# Designing a minibinder against a Flavobacterium DUF2290 protein

Target, a DUF2290 domain-containing protein from Flavobacterium: MNKTAKEYFKSVHGITKKLIAEGFAVSYNFPYQAHDSVSWSGNKDLVHVLKGQPYKDVYYKCLEEGQYNFKLLDHALIQIYYKFEGSSISCHRLAYMPHPEFENLQQNPEDYEDVHYGNTLFSEMSDKMIITTPMRFEYDIDSRKHVEFDHPKSHLTLGNYKNCRIAINKPISPNKFILFILRSFYFDKFNQHFKNEDFECKFIAQESISVNEKKHFHFSH

Starting design, a 66-residue minibinder: QKLSDRYVERFANAIEILYQIAKQAKAYGYPPDSAFQVNLNGRSVPLPSITEDEFRELYDEIEESS

Here is the predicted structure of the unmutated complex.
Amino acid sequence: MNKTAKEYFKSVHGITKKLIAEGFAVSYNFPYQAHDSVSWSGNKDLVHVLKGQPYKDVYYKCLEEGQYNFKLLDHALIQIYYKFEGSSISCHRLAYMPHPEFENLQQNPEDYEDVHYGNTLFSEMSDKMIITTPMRFEYDIDSRKHVEFDHPKSHLTLGNYKNCRIAINKPISPNKFILFILRSFYFDKFNQHFKNEDFECKFIAQESISVNEKKHFHFSH
Amino acid sequence: QKLSDRYVERFANAIEILYQIAKQAKAYGYPPDSAFQVNLNGRSVPLPSITEDEFRELYDEIEESS
């Protein structure tokens, strides 16, 4: 049993329990640890089957097949998957999948065009209107999959747009991922139920970003 | 070319969404010290702290590449 995987399993399990206890999760599959991986119980590894499919079809397939760690109040799905080689993350796939009927800027950008310009209107109305978007934090240590700028080892994909990857300096912890989702899209409920300290962790990852990627627009943590 | 052409192609719509996320985070008090840092032009700015001017610099940098 991989010791690093066990620590990530404990963290994901603790996060899941907190979300259930505070009423954020309405449906859930507790985490499961295999020899060198952590995922939700009953993971069918549908990644390759769903590649290239429309977002609506991906969402409903994951929902119907129970392919998620938990489902939130607004029916958004959360997926948390890690794979390890020794003490290092070899791969992670972290997904926030809002319900397809909650259209957002990426899926219908023309419908949200006025939210972009100067955004005084959005700022004044932000606690009355929540903008959500699909998000994926993906990591793979395998240099054969790395294409500088086009496919960084650690990256964020916003929305359902193909090949739209923002480089990240290193892999993301489950705690950082969940904290970011909750504070970005569920801020009122988060502020009522949690403090940032509830999601602190000591996980350390090595930088994976290339020297050239680091010179340009990217995220760090 | 150029790295910037690829950024414009890949990030145009994502930048709009990122701006909305940043504004929400700012409006609702996401602590800067626990947030992702946005790295732009050799500077690092917490996502909730990115200003409209800094966001426009990102747009301008990306557009100048097209």
């Amino acid at each position: 049993m991989n010791k690093t995987a066990k620590e990530y399993f404990k963290s994901v399990h603790g996060i899941t329990k907190k979300l259930i206890a505070e009423g954020f999760a309405v449906s859930y599959n507790f985490p499961y640890q295999a020899h060198d991986s952590v995922s939700w119980s009953g993971n069918k590894d549908l990644v390759h089957v769903l590649k290239g499919q429309p977002y609506k079809d991906v969402y409903y397939k994951c929902l119907e097949e129970g392919q998620y760690n938990f489902k939130l109040l607004d029916h958004a799905l959360i997926q948390i998957y890690y794979k390890f080689e020794g003490s290092s993350i070899s791969c992670h796939r972290l997904a926030y999948m809002p319900h397809p009927e909650f259209e957002n800027l990426q899926q219908n950008p023309e419908d949200y065009e006025d939210v972009h310009y100067g955004n005084t209107l959005f700022s004044e109305m932000s606690d009355k209107m929540i903008i959500t978007t699909p998000m994926r934090f993906e990591y793979d240590i395998d240099s054969r999959k790395h294409v500088e700028f086009d496919h960084p080892k650690s990256h964020l994909t916003l929305g359902n747009y193909k090949n739209c990857r923002i480089a990240i300096n290193k892999p993301i912890s489950p705690n950082k991922f969940i904290l970011f989702i909750l504070r970005s899209f569920y801020f009122d409920k988060f502020n009522q139920h949690f403090k940032n300290e509830d999601f602190e962790c000591k996980f350390i990852a090595q930088e994976s970003i290339s020297v050239n990627e680091k010179k340009h627009f990217h995220f760090s943590h | 070319q150029k790295l910037s052409d690829r950024y414009v192609e890949r990030f145009a719509n994502a930048i709009e969404i990122l701006y909305q996320i940043a504004k929400q985070a700012k409006a609702y008090g996401y602590p800067p010290d626990s947030a992702f840092q946005v790295n732009l032009n050799g500077r690092s700015v917490p996502l909730p702290s990115i200003t409209e001017d800094e966001f426009r610099e990102l747009y301008d940098e990306i557009e100048e590449s097209s």

The site combines nonpolar patches with an exposed strand edge. The binder's first helix runs across target residues including Leu158, Ile166, Phe185 and Phe217, and its Arg10 forms a salt bridge with target Asp150. Binder Phe36 rests in a largely aromatic pocket, while the binder's strand pairs with the target backbone at His218 and Ser220.

All structures and effects on binding described here are computed by a predictive model, not measured. Each trial alters the working design, the best found up to that point.

## Trial 1: Q24F

Predicted binding is weaker with Q24F, in the first helix. Binder Gln24 lies against target Ile131 and hydrogen-bonds to its backbone. Phenylalanine cannot make that bond and contacts target Ile130 instead, apparently a poor exchange in this setting.

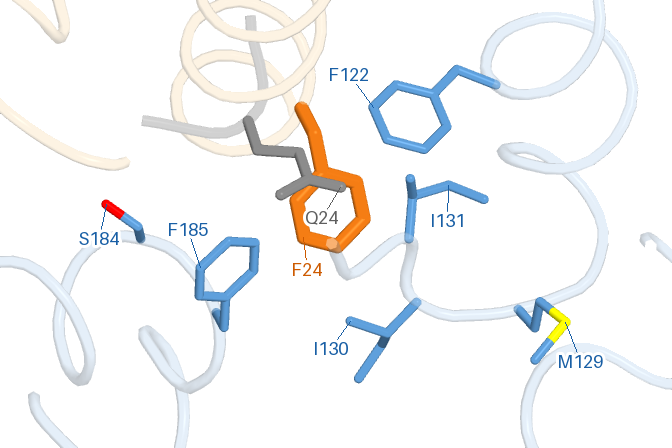
Q24F near target Ile130 and Ile131, with the old side chain gray, the new one orange and target residues blue. Dashes in these pictures mark polar contacts in a single prediction; the description keeps to bonds found in a majority of the models.

## Trial 2: Q24Y

Q24Y underperforms in silico. Tyrosine has a hydroxyl, yet it does not reproduce the bond to target Ile131, and its ring settles against target Met129. A polar group probably needs the right geometry to stand in for the amide.

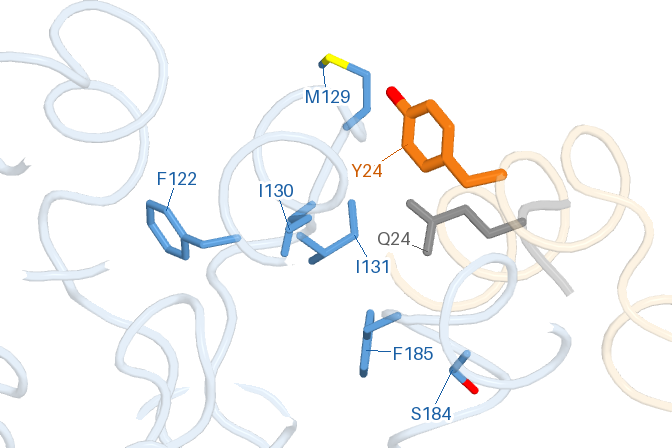
Q24Y near target Met129, Ile130 and Ile131.

## Trial 3: R6Y, I17Y, I21L

Together, R6Y, I17Y and I21L weaken predicted binding. In the first helix, Tyr17 adds hydrogen bonds to the backbone of target Ile131 and Thr133, Leu21 keeps the contact with target Phe185, and position 6 stays unengaged. Binder Leu18, however, leaves target Phe217. That loss may outweigh the new bonds, though no single change can be blamed.

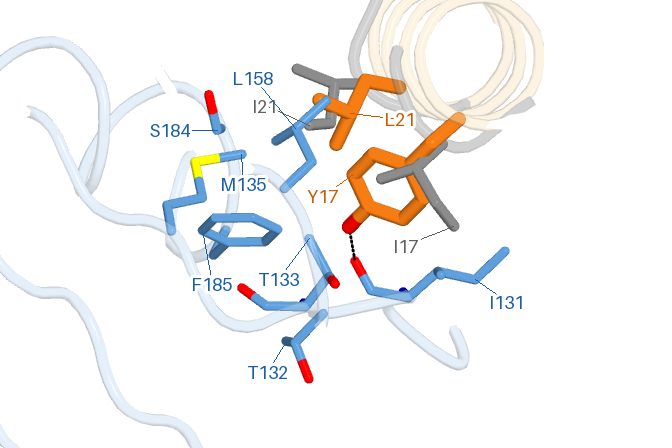
I17Y and I21L among target Ile131, Thr133, Leu158 and Phe185.

## Trial 4: R6K, I21W, Q37H

The variant carrying R6K, I21W and Q37H underperforms in silico. Trp21 reaches beyond target Phe185 to Phe180 and hydrogen-bonds to Ser184. Binder His37 preserves the strand pairing with target Ser220, and Lys6, like the arginine, has no lasting partner. These contacts do not explain the decline.

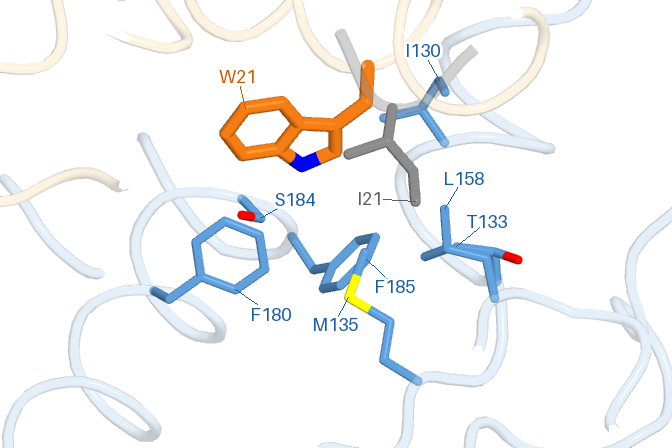
I21W beside target Phe180, Ser184 and Phe185.

## Trial 5: L3R, K23Y, F55E

With L3R, K23Y and F55E, predicted binding is much weaker, and the model cannot place the binder reliably. Of the original residues, only Leu3, in the opening loop, has a steady contact, with target Phe149. Losing it may matter, or a charge replacing Phe55 may disturb the binder's own fold at the second helix.

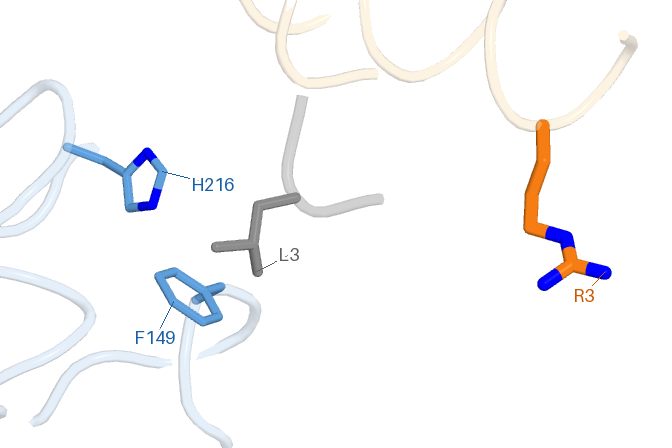
L3R laid onto the earlier pose, near target Phe149 and His216.

## Trial 6: Y7F

Y7F lowers predicted binding. Tyr7, in the first helix, lies against target His216, whereas phenylalanine contacts target Phe149. The hydroxyl is the only chemical difference, so it may help orient the ring beside this partly polar surface.

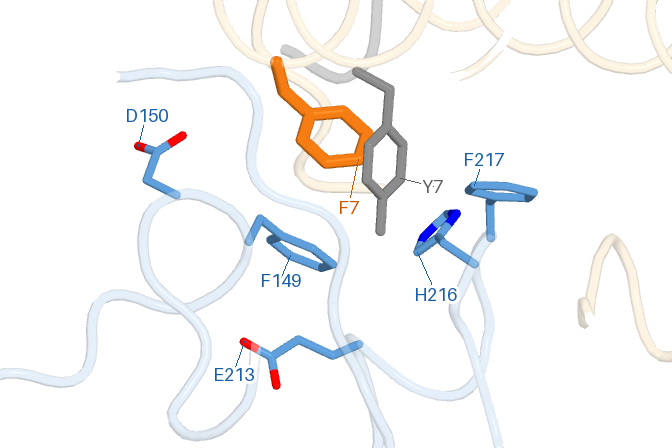
Y7F near target Phe149, Asp150 and His216.

## Trial 7: I21A

Predicted binding falls sharply with I21A, and no dependable pose emerges. Binder Ile21 normally meets target Phe185. Alanine's methyl group is probably too short to bridge that gap, suggesting that the helix relies on nonpolar bulk here.

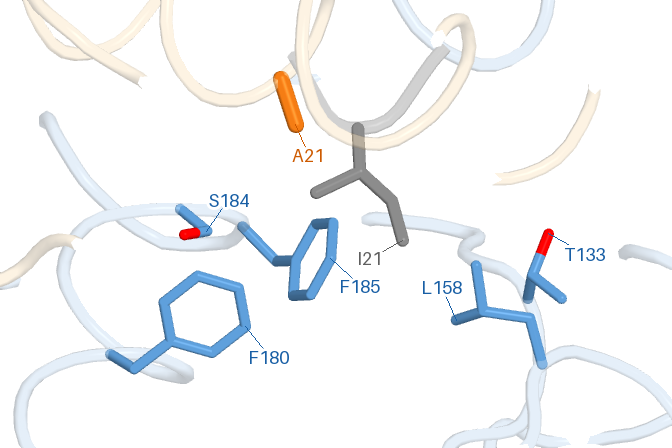
I21A near target Phe180, Ser184 and Phe185.

## Trial 8: L40V

L40V outperforms in silico and becomes the working design. Leu40, in the binder's strand, has no persistent target contact, but valine meets target Phe217. Binder Tyr7 also gains target Asp150, and binder Ala35 gains target Leu179. Beta-branched residues suit strands, so the smaller side chain may help this one seat.

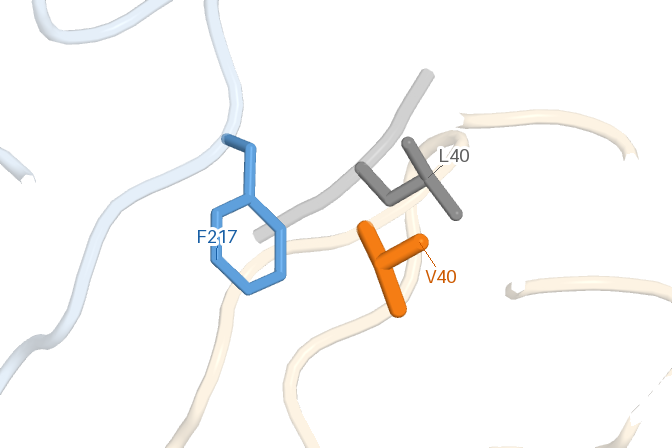
L40V beside target Phe217.

## Trial 9: L18E, F36L, E61K

Combining L18E, F36L and E61K makes predicted binding far weaker. Binder Leu18 sits among target Leu158, Ile166, Phe217 and Phe219, while glutamate only grazes Phe217. Leu36 loses target Ile172 and Phe219, Lys61 gives up a marginal contact with target His216, and the pose shifts. A charge in a nonpolar patch and an underfilled pocket are both plausible causes.

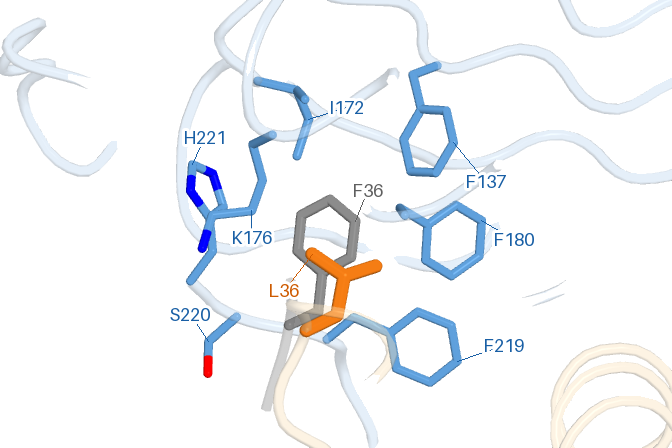
F36L among target Phe137, Ile172, Phe180, Phe219 and His221.

## Trial 10: Y30V, S34W, A35I

The loop changes Y30V, S34W and A35I underperform in silico. Val30 retains target Phe187, and Ile35 retains target Lys176, Leu179 and Phe180. Trp34 replaces a faint contact with target Arg183 by packing against Phe180 and Ser184. The added bulk brings no net benefit, for reasons the contacts leave unclear.

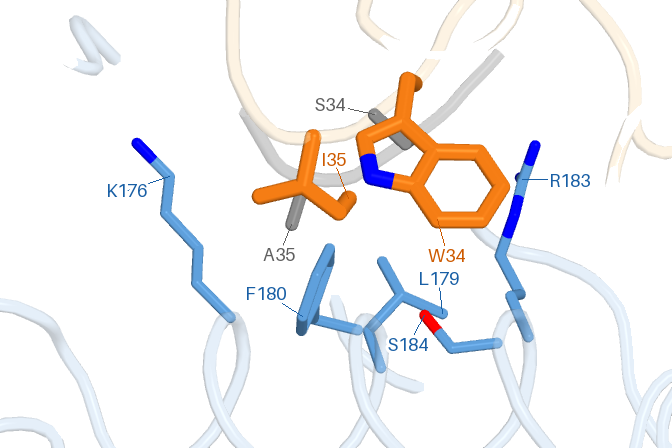
S34W and A35I near target Lys176, Leu179, Phe180 and Ser184.

## Trial 11: I15L

Predicted binding is stronger with I15L, which is carried forward. Both isomers contact target Phe217, but the pose shifts. Binder Arg6 gains a salt bridge and Tyr7 a hydrogen bond, both to target Asp150, while binder Ile17 and Leu18 lose some packing. Leucine's different branching may reseat the helix in favor of these polar contacts.

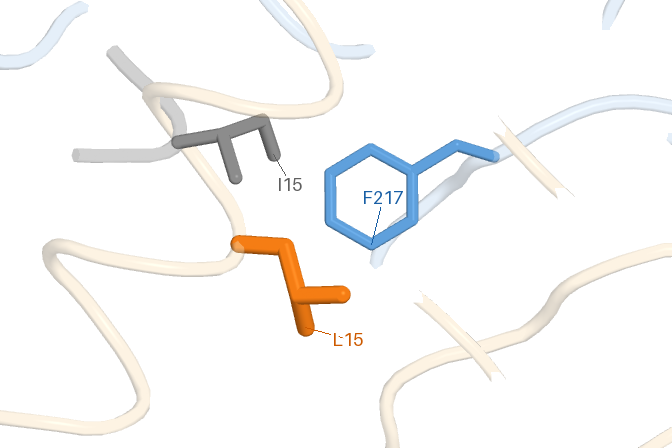
I15L beside target Phe217.

## Trial 12: A35Y, Q37E, V38A

A35Y, Q37E and V38A together underperform badly in silico. Tyr35 gains hydrogen bonds to target Arg183 and Asn196. In the strand, Glu37 keeps its backbone pairing with target Ser220 but loses the side-chain bond, and Ala38 offers less surface to target Phe217 and Phe219. Binder Arg6 and Tyr7 also lose their bonds to target Asp150, so the damage may be spread across the interface.

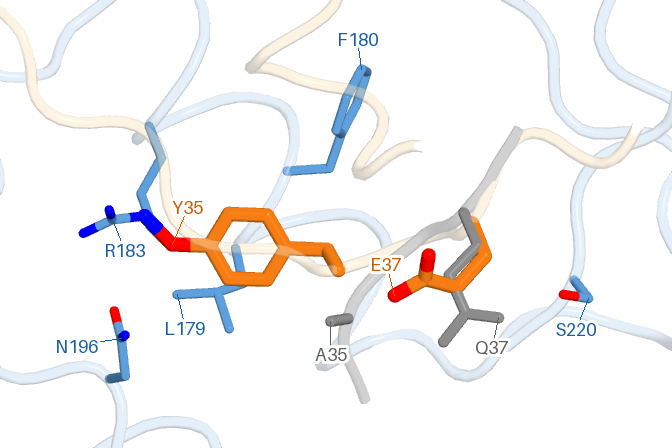
A35Y and Q37E near target Arg183, Asn196 and Ser220.

## Trial 13: Q24F, A35R, P48F

The set Q24F, A35R and P48F strengthens predicted binding, and all three enter the working design. Phe24 gives up the bond to target Ile131 and lies against Ile130 and Phe187. Arg35 contacts target Asn196, and binder Asp33 gains a salt bridge to target Arg183. Phe48 replaces an unengaged loop proline and covers target Phe180, Arg183 and Ser184.

Q24F alone underperforms in the starting design, so either its partners compensate or its new setting suits it better. The credit belongs to the set.

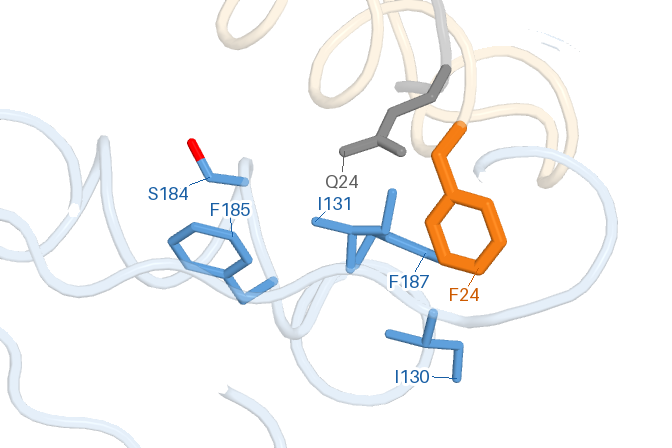
Q24F near target Ile130, Ile131 and Phe187.

## Trial 14: E16M, Y28N, V38S

Predicted binding is much weaker with E16M, Y28N and V38S, and the binder's placement becomes uncertain. Binder Glu16 only brushes target Phe122, but Tyr28 covers target Phe187 and Asp188, and Val38 meets target Phe217. Putting small polar groups against those two target rings is a likely cost.

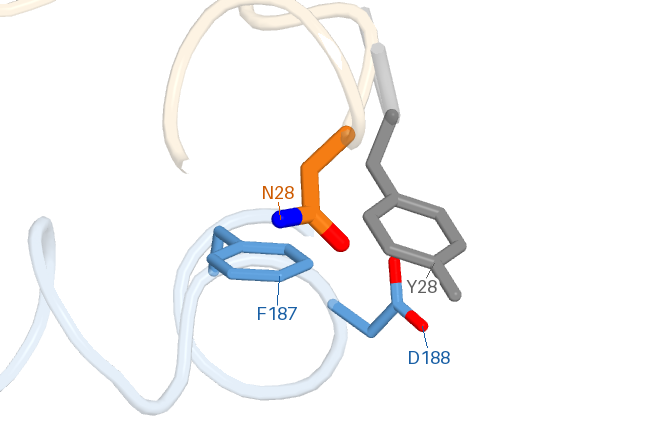
Y28N laid onto the earlier pose, beside target Phe187 and Asp188.

## Trial 15: L58F

L58F leaves predicted binding about the same and is not kept. From the second helix, phenylalanine reaches target Phe217, which leucine no longer contacts consistently. Binder Tyr7 meanwhile loses its hydrogen bond to target Asp150, perhaps cancelling the gain.

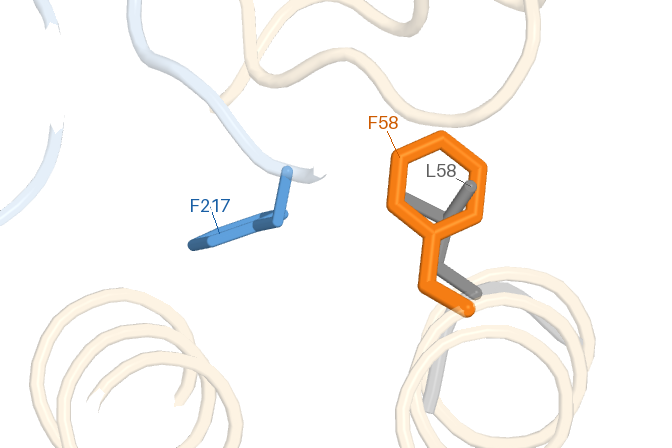
L58F beside target Phe217.

## Trial 16: Y30W, D33E, F36W

Though chemically conservative, Y30W, D33E and F36W underperform by a wide margin in silico. Trp30 loses target Phe190 and Asn191. Glu33 loses the salt bridge to target Arg183 and the hydrogen bond to Asn196. Trp36 trades target Lys176 and Leu179 for Phe137 and Ile172. This binder loop appears to depend on side-chain length and shape.

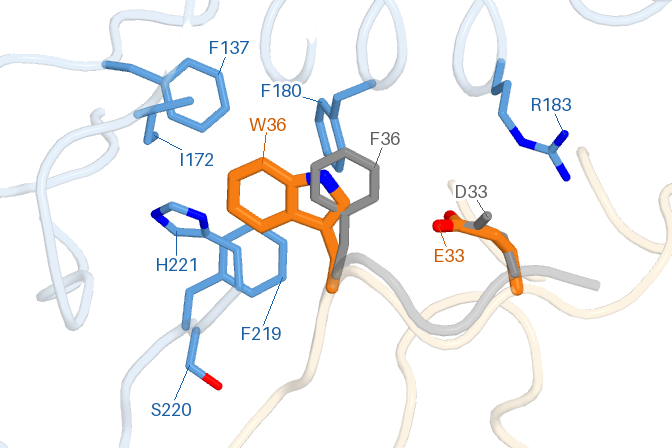
D33E and F36W near target Phe137, Ile172, Phe180 and Arg183.

## Trial 17: A25S, F36Q, Q37M

With A25S, F36Q and Q37M, predicted binding drops steeply and no trustworthy pose remains. Ser25 adds polarity where alanine meets target Phe187, and Met37 cannot repeat glutamine's side-chain bond to target Ser220. Gln36 removes the ring from the pocket around target Phe180 and Phe219, a plausible but unisolated cause.

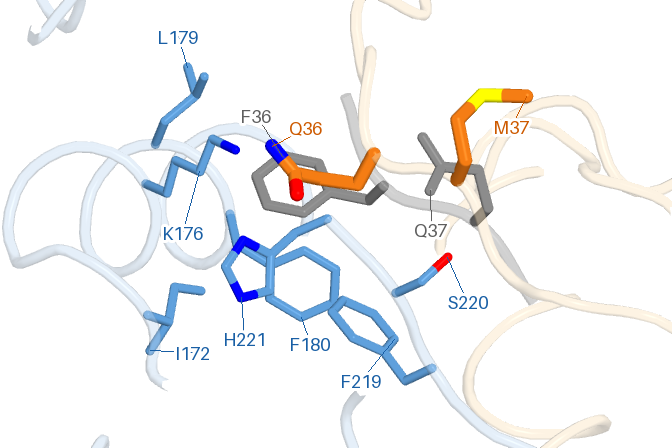
F36Q and Q37M laid onto the earlier pose, near target Phe180, Phe219 and Ser220.

## What the target wants

The best design comes from trial 13 and carries I15L, Q24F, A35R, L40V and P48F. Its interface is modelled with confidence, and its predicted binding is far stronger than that of the start.

Final design: QKLSDRYVERFANALEILYQIAKFAKAYGYPPDSRFQVNVNGRSVPLFSITEDEFRELYDEIEESS

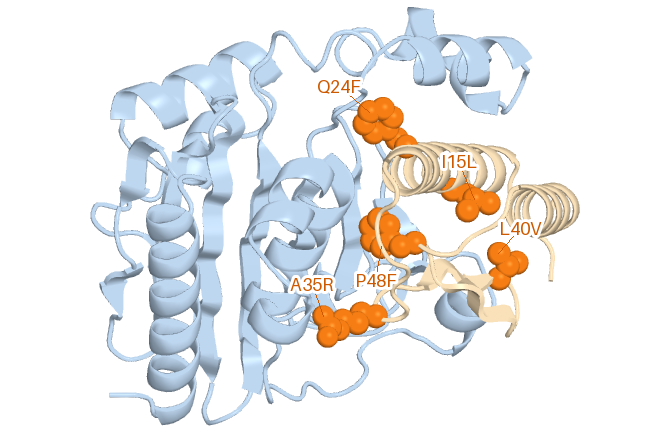
The final complex, with the target pale blue, the binder pale orange and the changed side chains as orange spheres.

The predictions favor nonpolar side chains around target Phe217, supplied by binder Phe11, Leu15, Val38 and Val40. Binder Leu18 covers target Leu158, and Ile21 provides medium-sized bulk against target Phe185. Binder Phe36 and Phe48 both meet target Phe180, while the rings at binder positions 24, 28 and 30 gather around target Phe187.

The favored polar contacts are specific. Binder Arg6, Tyr7 and Arg10 engage target Asp150, and binder Asp33 pairs with target Arg183. Binder Gln37 and Asn39 bond to the target strand at His218 and Ser220 through both backbone and side chains.

The predictions argue most directly against shrinking binder Ile21 to alanine or removing the hydroxyl of Tyr7. Combined changes also caution against replacing Phe36, lengthening Asp33, shrinking Val38 or putting a charge at position 18. Extra contacts alone are not enough: the favored designs add packing while keeping the pocket filled and the strands paired.